The surface covered by this antibody Fv is a patch of loops and strands on an acetyltransferase from Bacillales, where charged side chains lie among threonines, valines and prolines. All structures and binding effects described here are computed, not measured.

Target sequence: MFAVLKGALVFSVKTSSAGRLSRIAGKLSVKNKGELIIGRNVSFQGKPFPSSVSVEKGARLTIGDNVFFNYGLDIGCTHSITIGSNTIIGPMVNVIDSNFHPVDVEDRSRSKTIVIEENVWIGRGAVILPGVTVGAGSVVAAGSIVTRDIPPSVLAGGTPAKVIREIKVPGEWIRRYN

Starting design: VH: QVQLQESGPGLVAPSQSLSITCTVSGFEDDDPSVNWVRQPPGKGLEWLGMILTEEFIYYNSALKSRLSISKDNSKSQVFLKMNSLHTDDTARYYCARAERFVPDYWGQGTTLTVSS VL: DIVLTQSPASLSASVGETVTITCRASGNIGNRLAWYQQKQGKSPQLLVYYATNLADGVPSRFSGSGSGTQYSLKINSLQPEDFGSYYCQHYYKRSTTFGGGTKLEIK

Structure prediction before any mutation:
């Protein structure tokens, strides 16, 4: 109840568009200078550690329906990030479509756009690097650093993440957070 | 920067096999992901397949029984093999970088003619 | 398998006009749609991916739109270099196909 009310108040001011029943539990910092679109029933956890979402001028962050973000989330959108419906983001996950603190000024693959497709599960502490697409229905293991595209319906993990095996997921199956 | 170049036999008899090599450069890593696409003369584009890793290869379902895609990362090469060629396989064959699963940078293509 | 129906098959237009090309999928592809331009005698070039995202270096007069089964490519204020053939492509799940193409000719 209170989480939904908090979500409604924050998102009415901070987003370009937000669907109903989106909610915030704990602390979420939203800094939106661009376009932020949030679907229905999107949950942000911000305890015990705060979550942060930033959208820079000219950037677009689009979040589908029924997405869950656990605590300690860091989304830094400077170009374009899409997060598909029914995706579950574990604690302390980092999704940043640019290297704010580059080791090499001329990083490869500078499109920067990130697409996390529907029904994805991103494990605790994973980092999604600029330019990556995570295919629908895939699982990214905890602590992974995703440097390349992840095919749909696979388990991937490691630093850097590699495909471990395929996952058999029926077409109608939808991930849920309890 | 990103470059792909196809090389193939040019002319092949029916029922024989095709092997085309895609040599890549300018990719950030040494495990390139590549689409294969063909275009018959005067016709549209037909996707043949995509190799993401040596273990994850996707094929056009209508052609799967005749296709094999592989790569040799030490030589920065990706290979397309096709068996049991027909005259309908006459086309320009392209390799293209697979970025976000789609072909974004294309080679100039190599023409295959299947004729007696 | 998902079939893409691209229309129109051909189109004549003048420089400065705005045109729209459509692509209809036989099933929901969840925005896994790309658009390509192919000039006569040249290799195709990616214009749009994920239905609406412009590829690097593509002029802003190009835009993609749509969702579900219905998608469009819009070209505002046509330039001489925009004439050629246009293809849509889906990449839903582990398969992909191209549409039949649209030839855009100078009037």
């Amino acid at each position: 109840m209170f989480a939904v009310l908090k979500g409604a108040l924050v998102f009415s001011v901070k987003t370009s568009s937000a669907g109903r029943l989106s909610r915030i539990a704990g602390k979420l910092s939203v800094k939106n200078k661009g376009e932020l679109i949030i679907g229905r029933n999107v949950s942000f956890q911000g305890k015990p550690f705060p979550s942060s979402v930033s959208v820079e001028k000219g950037a677009r962050l689009t979040i589908g329906d029924n997405v869950f973000f656990n605590y300690g989330l860091d989304i830094g959108c400077t170009h374009s990030i899409t997060i598909g419906s029914n995706t579950i983001i574990g604690p302390m996950v980092n999704v940043i479509d640019s290297n704010f603190h580059p080791v090499d000024v001329e990083d490869r693959s500078r499109s920067k756009t990130i697409v996390i497709e529907e029904n994805v599960w991103i494990g605790r502490g994973a980092v999604i690097l600029p330019g990556v697409t995570v295919g629908a229905g895939s699982v990214v293991a905890a602590g992974s650093i995703v440097t390349r595209d992840i095919p749909p319906s696979v388990l991937a993990g490691g630093t850097p993440a590699k495909v471990i095996r395929e996952i058999k997921v029926p077409g109608e199956w939808i991930r849920r957070y309890n | 920067q990103v470059q792909l170049q196809e090389s193939g036999p040019g002319l092949v008899a029916p029922s024989q096999s095709l092997s085309i090599t895609c040599t890549v450069s300018g990719f950030e890593d040494d495990d390139p992901s590549v689409n294969w696409v063909r275009q018959p003369p005067g016709k549209g584009l037909e996707w043949l397949g995509m190799i993401l890793t040596e273990e994850f290869i996707y094929y056009n379902s209508a052609l799967k029984s005749r296709l094999s895609i592989s790569k040799d990362n030490s030589k920065s090469q990706v290979f397309l093999k096709m068996n049991s060629l027909h005259t309908d396989d006459t086309a320009r064959y392209y390799c293209a970088r697979a970025e976000r699963f789609v072909p974004d940078y294309w080679g100039q293509g190599t023409t295959l003619t299947v004729s007696s | 398998d998902i079939v893409l129906t691209q229309s129109p098959a051909s189109l004549s237009a003048s420089v400065g006009e705005t045109v729209t090309i459509t692509c209809r999928a036989s099933g929901n592809i969840g925005n896994r749609l790309a658009w390509y331009q192919q000039k006569q005698g040249k290799s195709p070039q990616l214009l749009v991916y994920y239905a609406t995202n412009l590829a690097d270096g593509v002029p802003s007069r190009f835009s993609g739109s749509g969702s579900g089964t219905q998608y469009s490519l819009k070209i505002n204020s046509l330039q001489p270099e925009d004439f050629g053939s246009y293809y849509c492509q889906h990449y839903y799940k582990r398969s992909t196909t191209f549409g039949g193409g649209t030839k855009l000719e100078i009037k």

Numbering runs sequentially along each chain. Binder residues are marked VH or VL, and unmarked residues belong to the target. Each design is compared with the incumbent, the best so far.

VH S33 hydrogen-bonds to R148, and VH L52 rests against P151. Would VH S33→G with VH L52→Y be predicted to bind more weakly than the starting design, or more strongly? Probably neither, so the incumbent stays. The tyrosine keeps the P151 contact and hydrogen-bonds to the D149 backbone, but glycine makes no lasting contact and VH D31 loses its salt bridge to R148. Gain and loss may cancel.

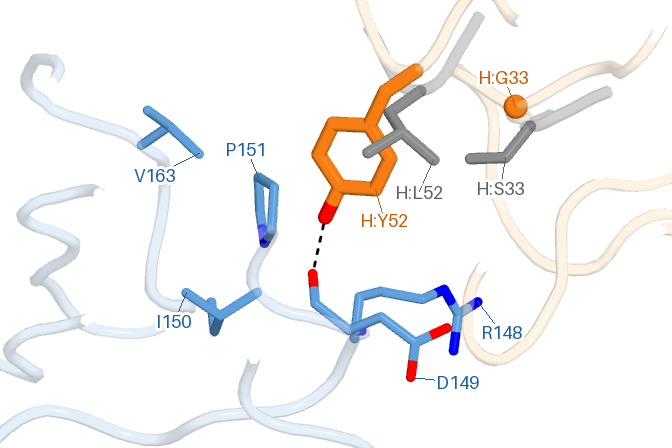
VH L52→Y and VH S33→G near R148, D149 and P151, with old side chains gray, new ones orange and target residues blue. The close-ups each come from a single predicted structure, whose polar contacts are dashed; the discussion ignores those that don't recur across predictions.

VH F56 lies against V163 and E166, VH E99 sits near the like-charged D149, and VH R100 bonds through its backbone to D149. Do VH F56→M, VH E99→H and VH R100→H compromise recognition? No, predicted recognition improves, and all three carry forward. The methionine touches P151, V154 and V163. VH H99 hydrogen-bonds to the G131 backbone, while VH H100 keeps the D149 bond, meets G131 and V132, and hydrogen-bonds to T133. Less repulsion and a closer fit plausibly help, though no swap can be credited alone.

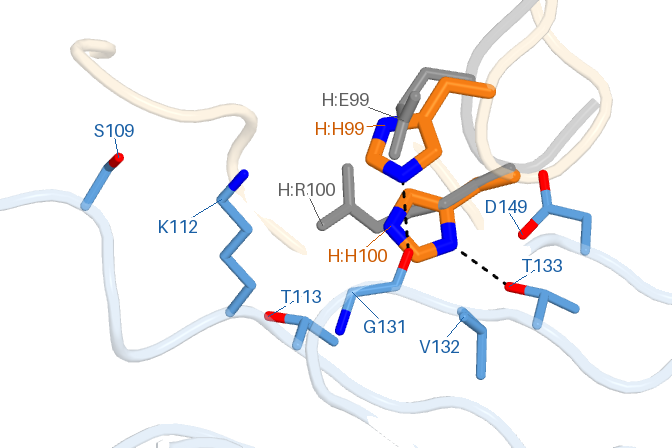
VH R100→H and VH E99→H near G131, V132, T133 and D149.

VH Y58 has no stable target contact, and VL R94 forms a salt bridge with E166. Is VH Y58→N with VL R94→Y likely to gain or lose predicted affinity? It is expected to lose affinity and is dropped. The asparagine makes no lasting contact, and the new tyrosine trades the salt bridge for contact with P152. The Fv shifts and VH M56 leaves V163, which may reflect a poorer fit caused by either swap.

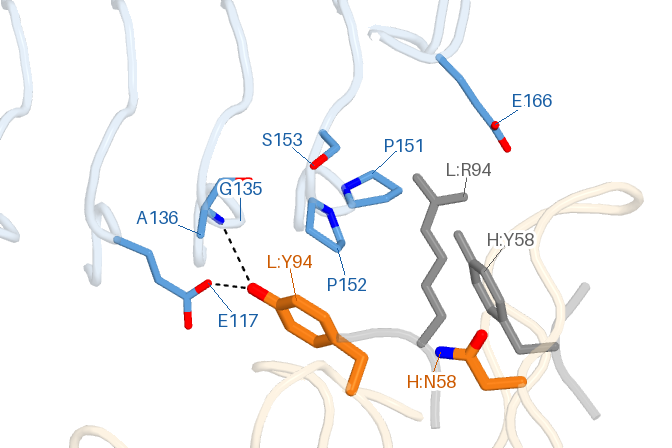
VL R94→Y and VH Y58→N, with P151, P152 and E166.

VH H100 engages G131, V132, T133 and D149; VH F101 nestles among T133, G135, D149, I150, P151 and P152; VL R94 pairs with E166. Might a design with VH H100→K, VH F101→P and VL R94→Y be expected to bind more poorly? Yes, far poorer binding is expected, and the incumbent stands. The model finds no reliable placement, so new contacts cannot be read. Proline may distort CDR-H3 while two well-seated rings are lost, but that is conjecture.

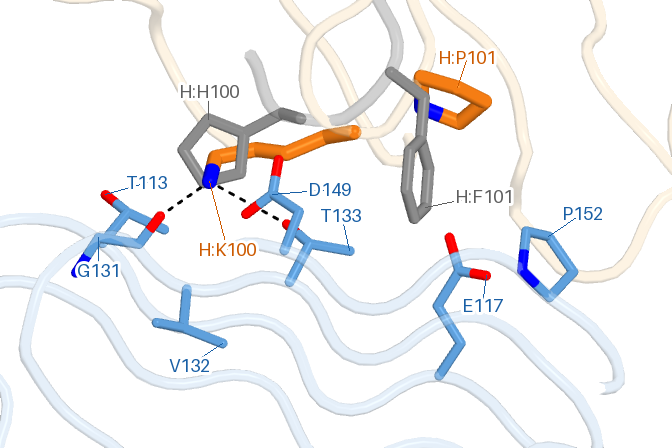
VH H100→K and VH F101→P, with G131, T133 and D149.

VH S33 bonds to R148, VH F101 occupies its largely nonpolar niche, and the framework residue VL Y49 leans on T113. If VH S33→H, VH F101→E and VL Y49→K were made, would you expect the result to be a stronger or weaker binder? Much weaker, by prediction, so it is discarded. The Fv moves, the histidine and lysine only graze the target, and the glutamate retains just P152. Despite new hydrogen bonds from VH H99 and VH H100, a carboxylate probably suits a niche bordered by D149 badly.

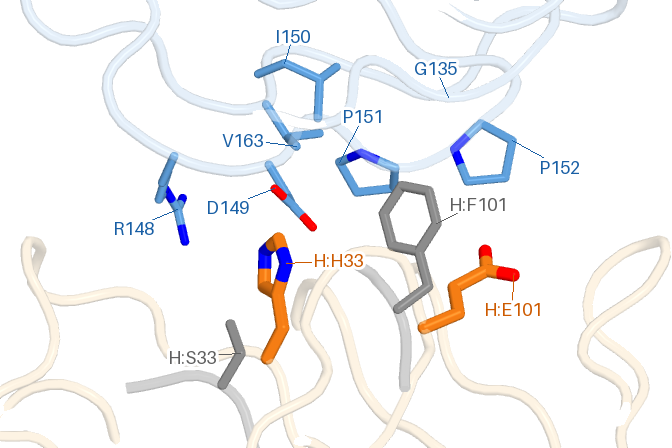
VH F101→E and VH S33→H near R148, D149, P151 and P152.

Again VH F101 lies between T133 and the prolines, and VL Y49 touches T113. Would VH F101→L with VL Y49→D be predicted to bind more weakly or more strongly? Far more weakly, most likely, and neither swap is kept. No dependable binding arrangement emerges. Leucine preserves nonpolar character, so replacing tyrosine with a short, charged aspartate looks the harsher change, though this design cannot separate them.

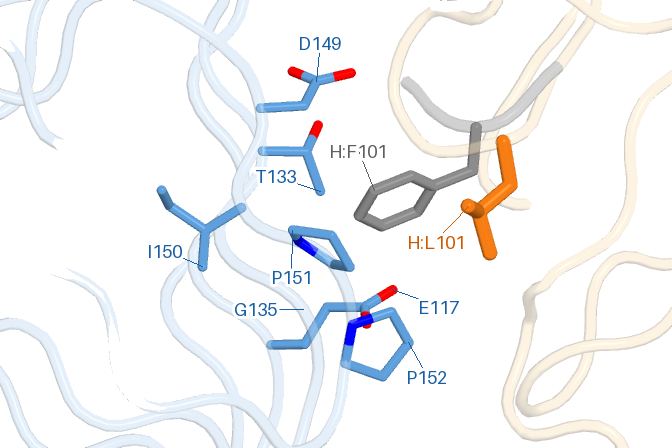
VH F101→L, with T133, D149 and P151.

VL G30 makes no lasting contact, while VL R32 lies against E117 and forms salt bridges with E117 and E118. Do VL G30→N and VL R32→K compromise recognition? No, it improves in the model, and both join the incumbent. Lysine preserves the salt bridges, and asparagine touches and hydrogen-bonds to E118. A further donor beside this acidic pair is a plausible reason, although VH M56 loses V154.

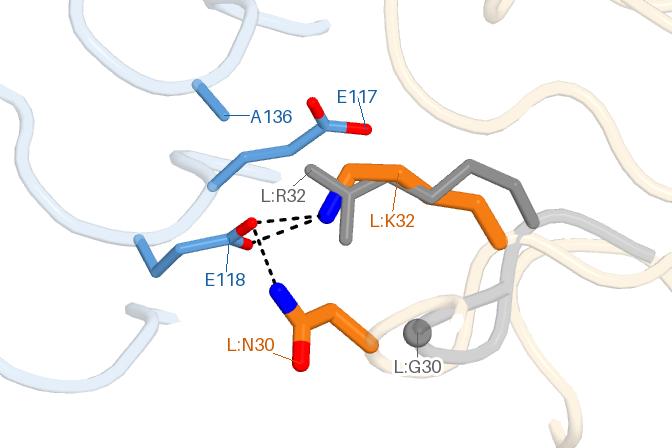
VL R32→K and VL G30→N beside E117 and E118.

VL T52 just brushes R60, and VL R94 bonds to the P152 backbone and pairs with E166. Is VL T52→K with VL R94→M likely to gain or lose computed affinity? It is predicted to gain, and both swaps carry forward. The lysine finds no stable partner, methionine settles against P152, and VH M56 loses V163. A flexible nonpolar chain may suit the proline, but the earlier tyrosine touched it too, so contacts alone do not explain the gain.

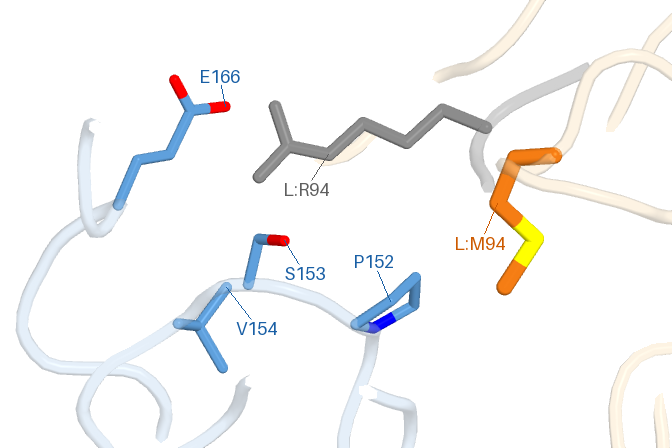
VL R94→M near P152 and E166.

VH F101 contacts T133, G135 and D149 through P151, while VL Y49 touches and hydrogen-bonds to T113. Might VH F101→W with VL Y49→S be expected to bind more poorly? Yes, much poorer binding is predicted, so the incumbent remains. Tryptophan keeps most contacts and hydrogen-bonds to E117, but serine loses T113. VH H100 slips off G131 and V132, and VL N30 loosens against E118. The larger ring may crowd the site, the tyrosine may be missed, or both.

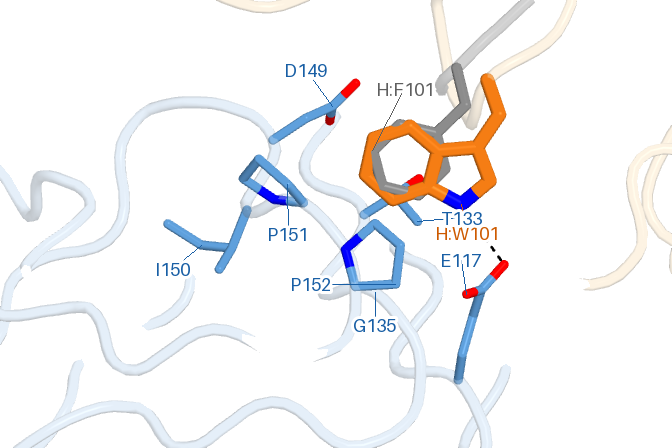
VH F101→W among E117, T133, D149 and P151.

VH D29 forms a salt bridge with R148, and VH F101 sits in its niche. If VH D29→L and VH F101→L were made, would the modelled binder be stronger or weaker? Neither; predicted binding is comparable, and the incumbent stays. VH L29 leaves the target, and VH L101 touches only T133 and D149. New links from VH D31 to K162 and VH Y58 to E166 may offset these and other losses. Leucine's tolerance here casts more suspicion on the earlier VL Y49→D, though the incumbent has since changed.

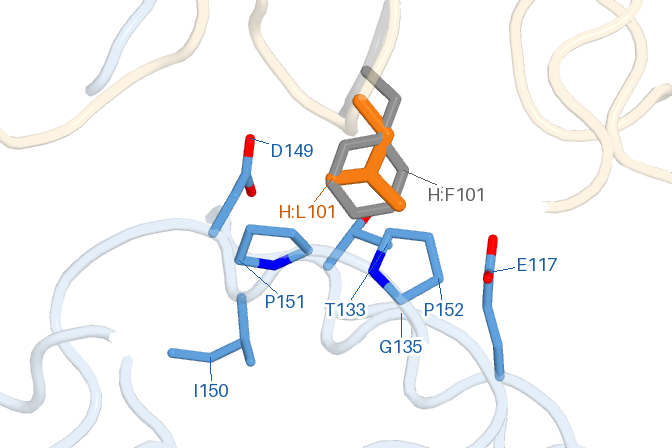
VH F101→L, with T133, G135, D149 and I150.

VH D31 holds R148 by a salt bridge and a backbone hydrogen bond, VH S33 also bonds to R148, and VH L52 touches P151. Would a design with VH D31→F, VH S33→D and VH L52→F be predicted to bind more weakly or more strongly? Probably about equally, so none of these swaps is adopted. The backbone bond and P151 contact survive. VH D33, though close to the like-charged D149, pairs with R148, as does VH D30 in place of VH D29. The loop's acids seem able to substitute for one another.

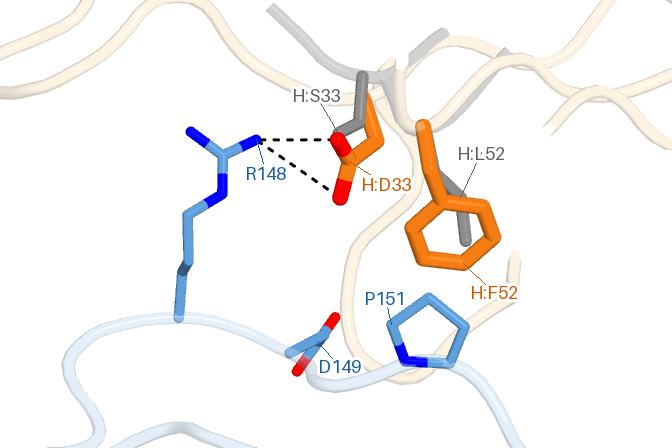
VH L52→F and VH S33→D near R148, D149 and P151.

VH F101 spans T133 to P151, and VL N30 hydrogen-bonds to E118. Do VH F101→L and VL N30→Y compromise recognition? No, predicted recognition is about the same, and the incumbent holds. Leucine again touches T133 and D149, adding a backbone bond to the latter, while tyrosine hydrogen-bonds to E172 instead of E118. VH H100 gains a bond to the T113 backbone and VH M56 regains V163, perhaps compensating.

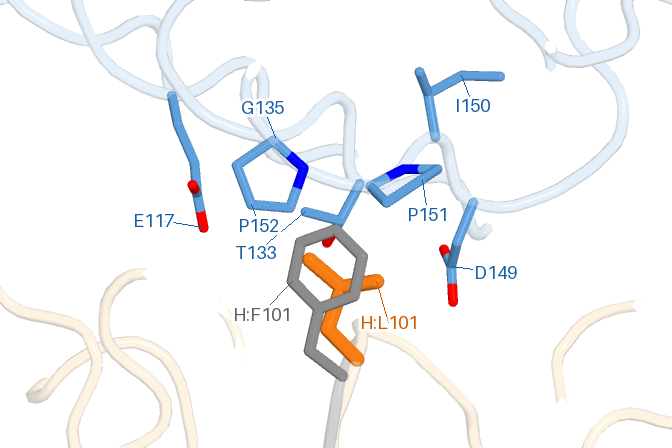
VH F101→L near T133, D149 and P151.

VL Y50 lies across T82, V115 and E117, whereas VL K93 has no stable contact. Is VL Y50→K with VL K93→H likely to gain or lose modelled affinity? A large loss is predicted, and the pair is rejected. Lysine retains only V115, and histidine finds no partner. Despite a few gains elsewhere, VH H100 and VL N30 both lose packing, suggesting that the broad tyrosine ring helps seat the Fv.

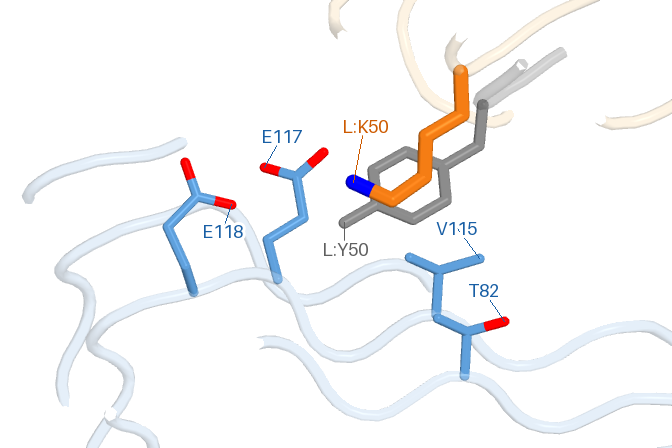
VL Y50→K, with T82, V115 and E117.

VH L52 rests on P151, and VH Y105 only skims S109. Might VH L52→F with VH Y105→V be expected to bind more poorly? No; predicted binding is similar, and the incumbent is retained. Phenylalanine adds contact with D149, valine loses the faint touch, and VH M56 regains V163. Extra bulk at VH 52 appears to be accommodated without clear benefit.

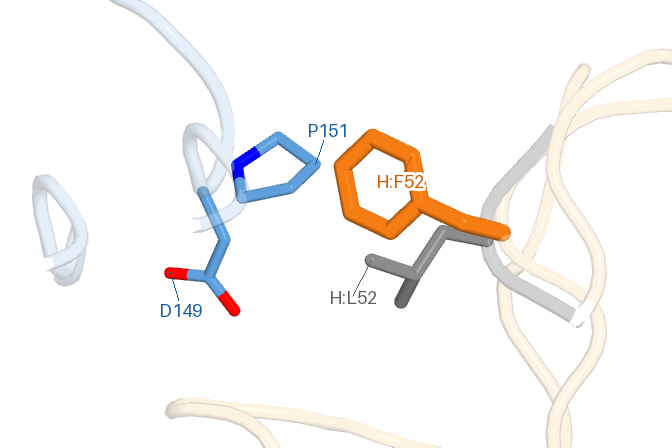
VH L52→F beside D149 and P151.

The best design carries VH F56→M, E99→H and R100→H with VL G30→N, R32→K, T52→K and R94→M. It is predicted to bind far better than the starting design, with a confidently modelled interface.

Final design: VH: QVQLQESGPGLVAPSQSLSITCTVSGFEDDDPSVNWVRQPPGKGLEWLGMILTEEMIYYNSALKSRLSISKDNSKSQVFLKMNSLHTDDTARYYCARAHHFVPDYWGQGTTLTVSS VL: DIVLTQSPASLSASVGETVTITCRASGNINNKLAWYQQKQGKSPQLLVYYAKNLADGVPSRFSGSGSGTQYSLKINSLQPEDFGSYYCQHYYKMSTTFGGGTKLEIK

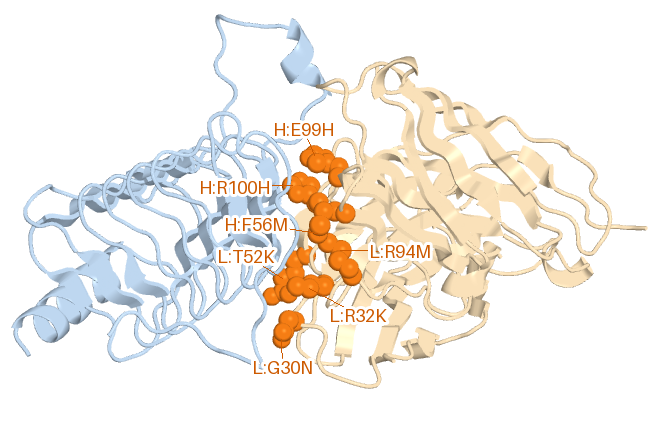
The final complex, with the target pale blue, the binder pale orange and the changed side chains as orange spheres.

The predictions favor a CDR-H3 with histidines at VH 99 and 100, hydrogen-bonding to G131 and T133, and phenylalanine or leucine at VH 101 beside T133 and D149. They favor tyrosines at VL 49 and 50 over T113, T82 and V115, and nonpolar contact with P151 and P152 from VH 52, VH 56 and VL 94. The charged patches suit complementary partners: CDR-H1 acids for R148, and lysine at VL 32 with a hydrogen-bond donor at VL 30 for E117 and E118.

The predictions argue against replacing either VL tyrosine with a small or charged residue, against glutamate, proline or tryptophan at VH 101, and against tyrosine at VL 94. Each was tried alongside other swaps, so these cautions remain inferences.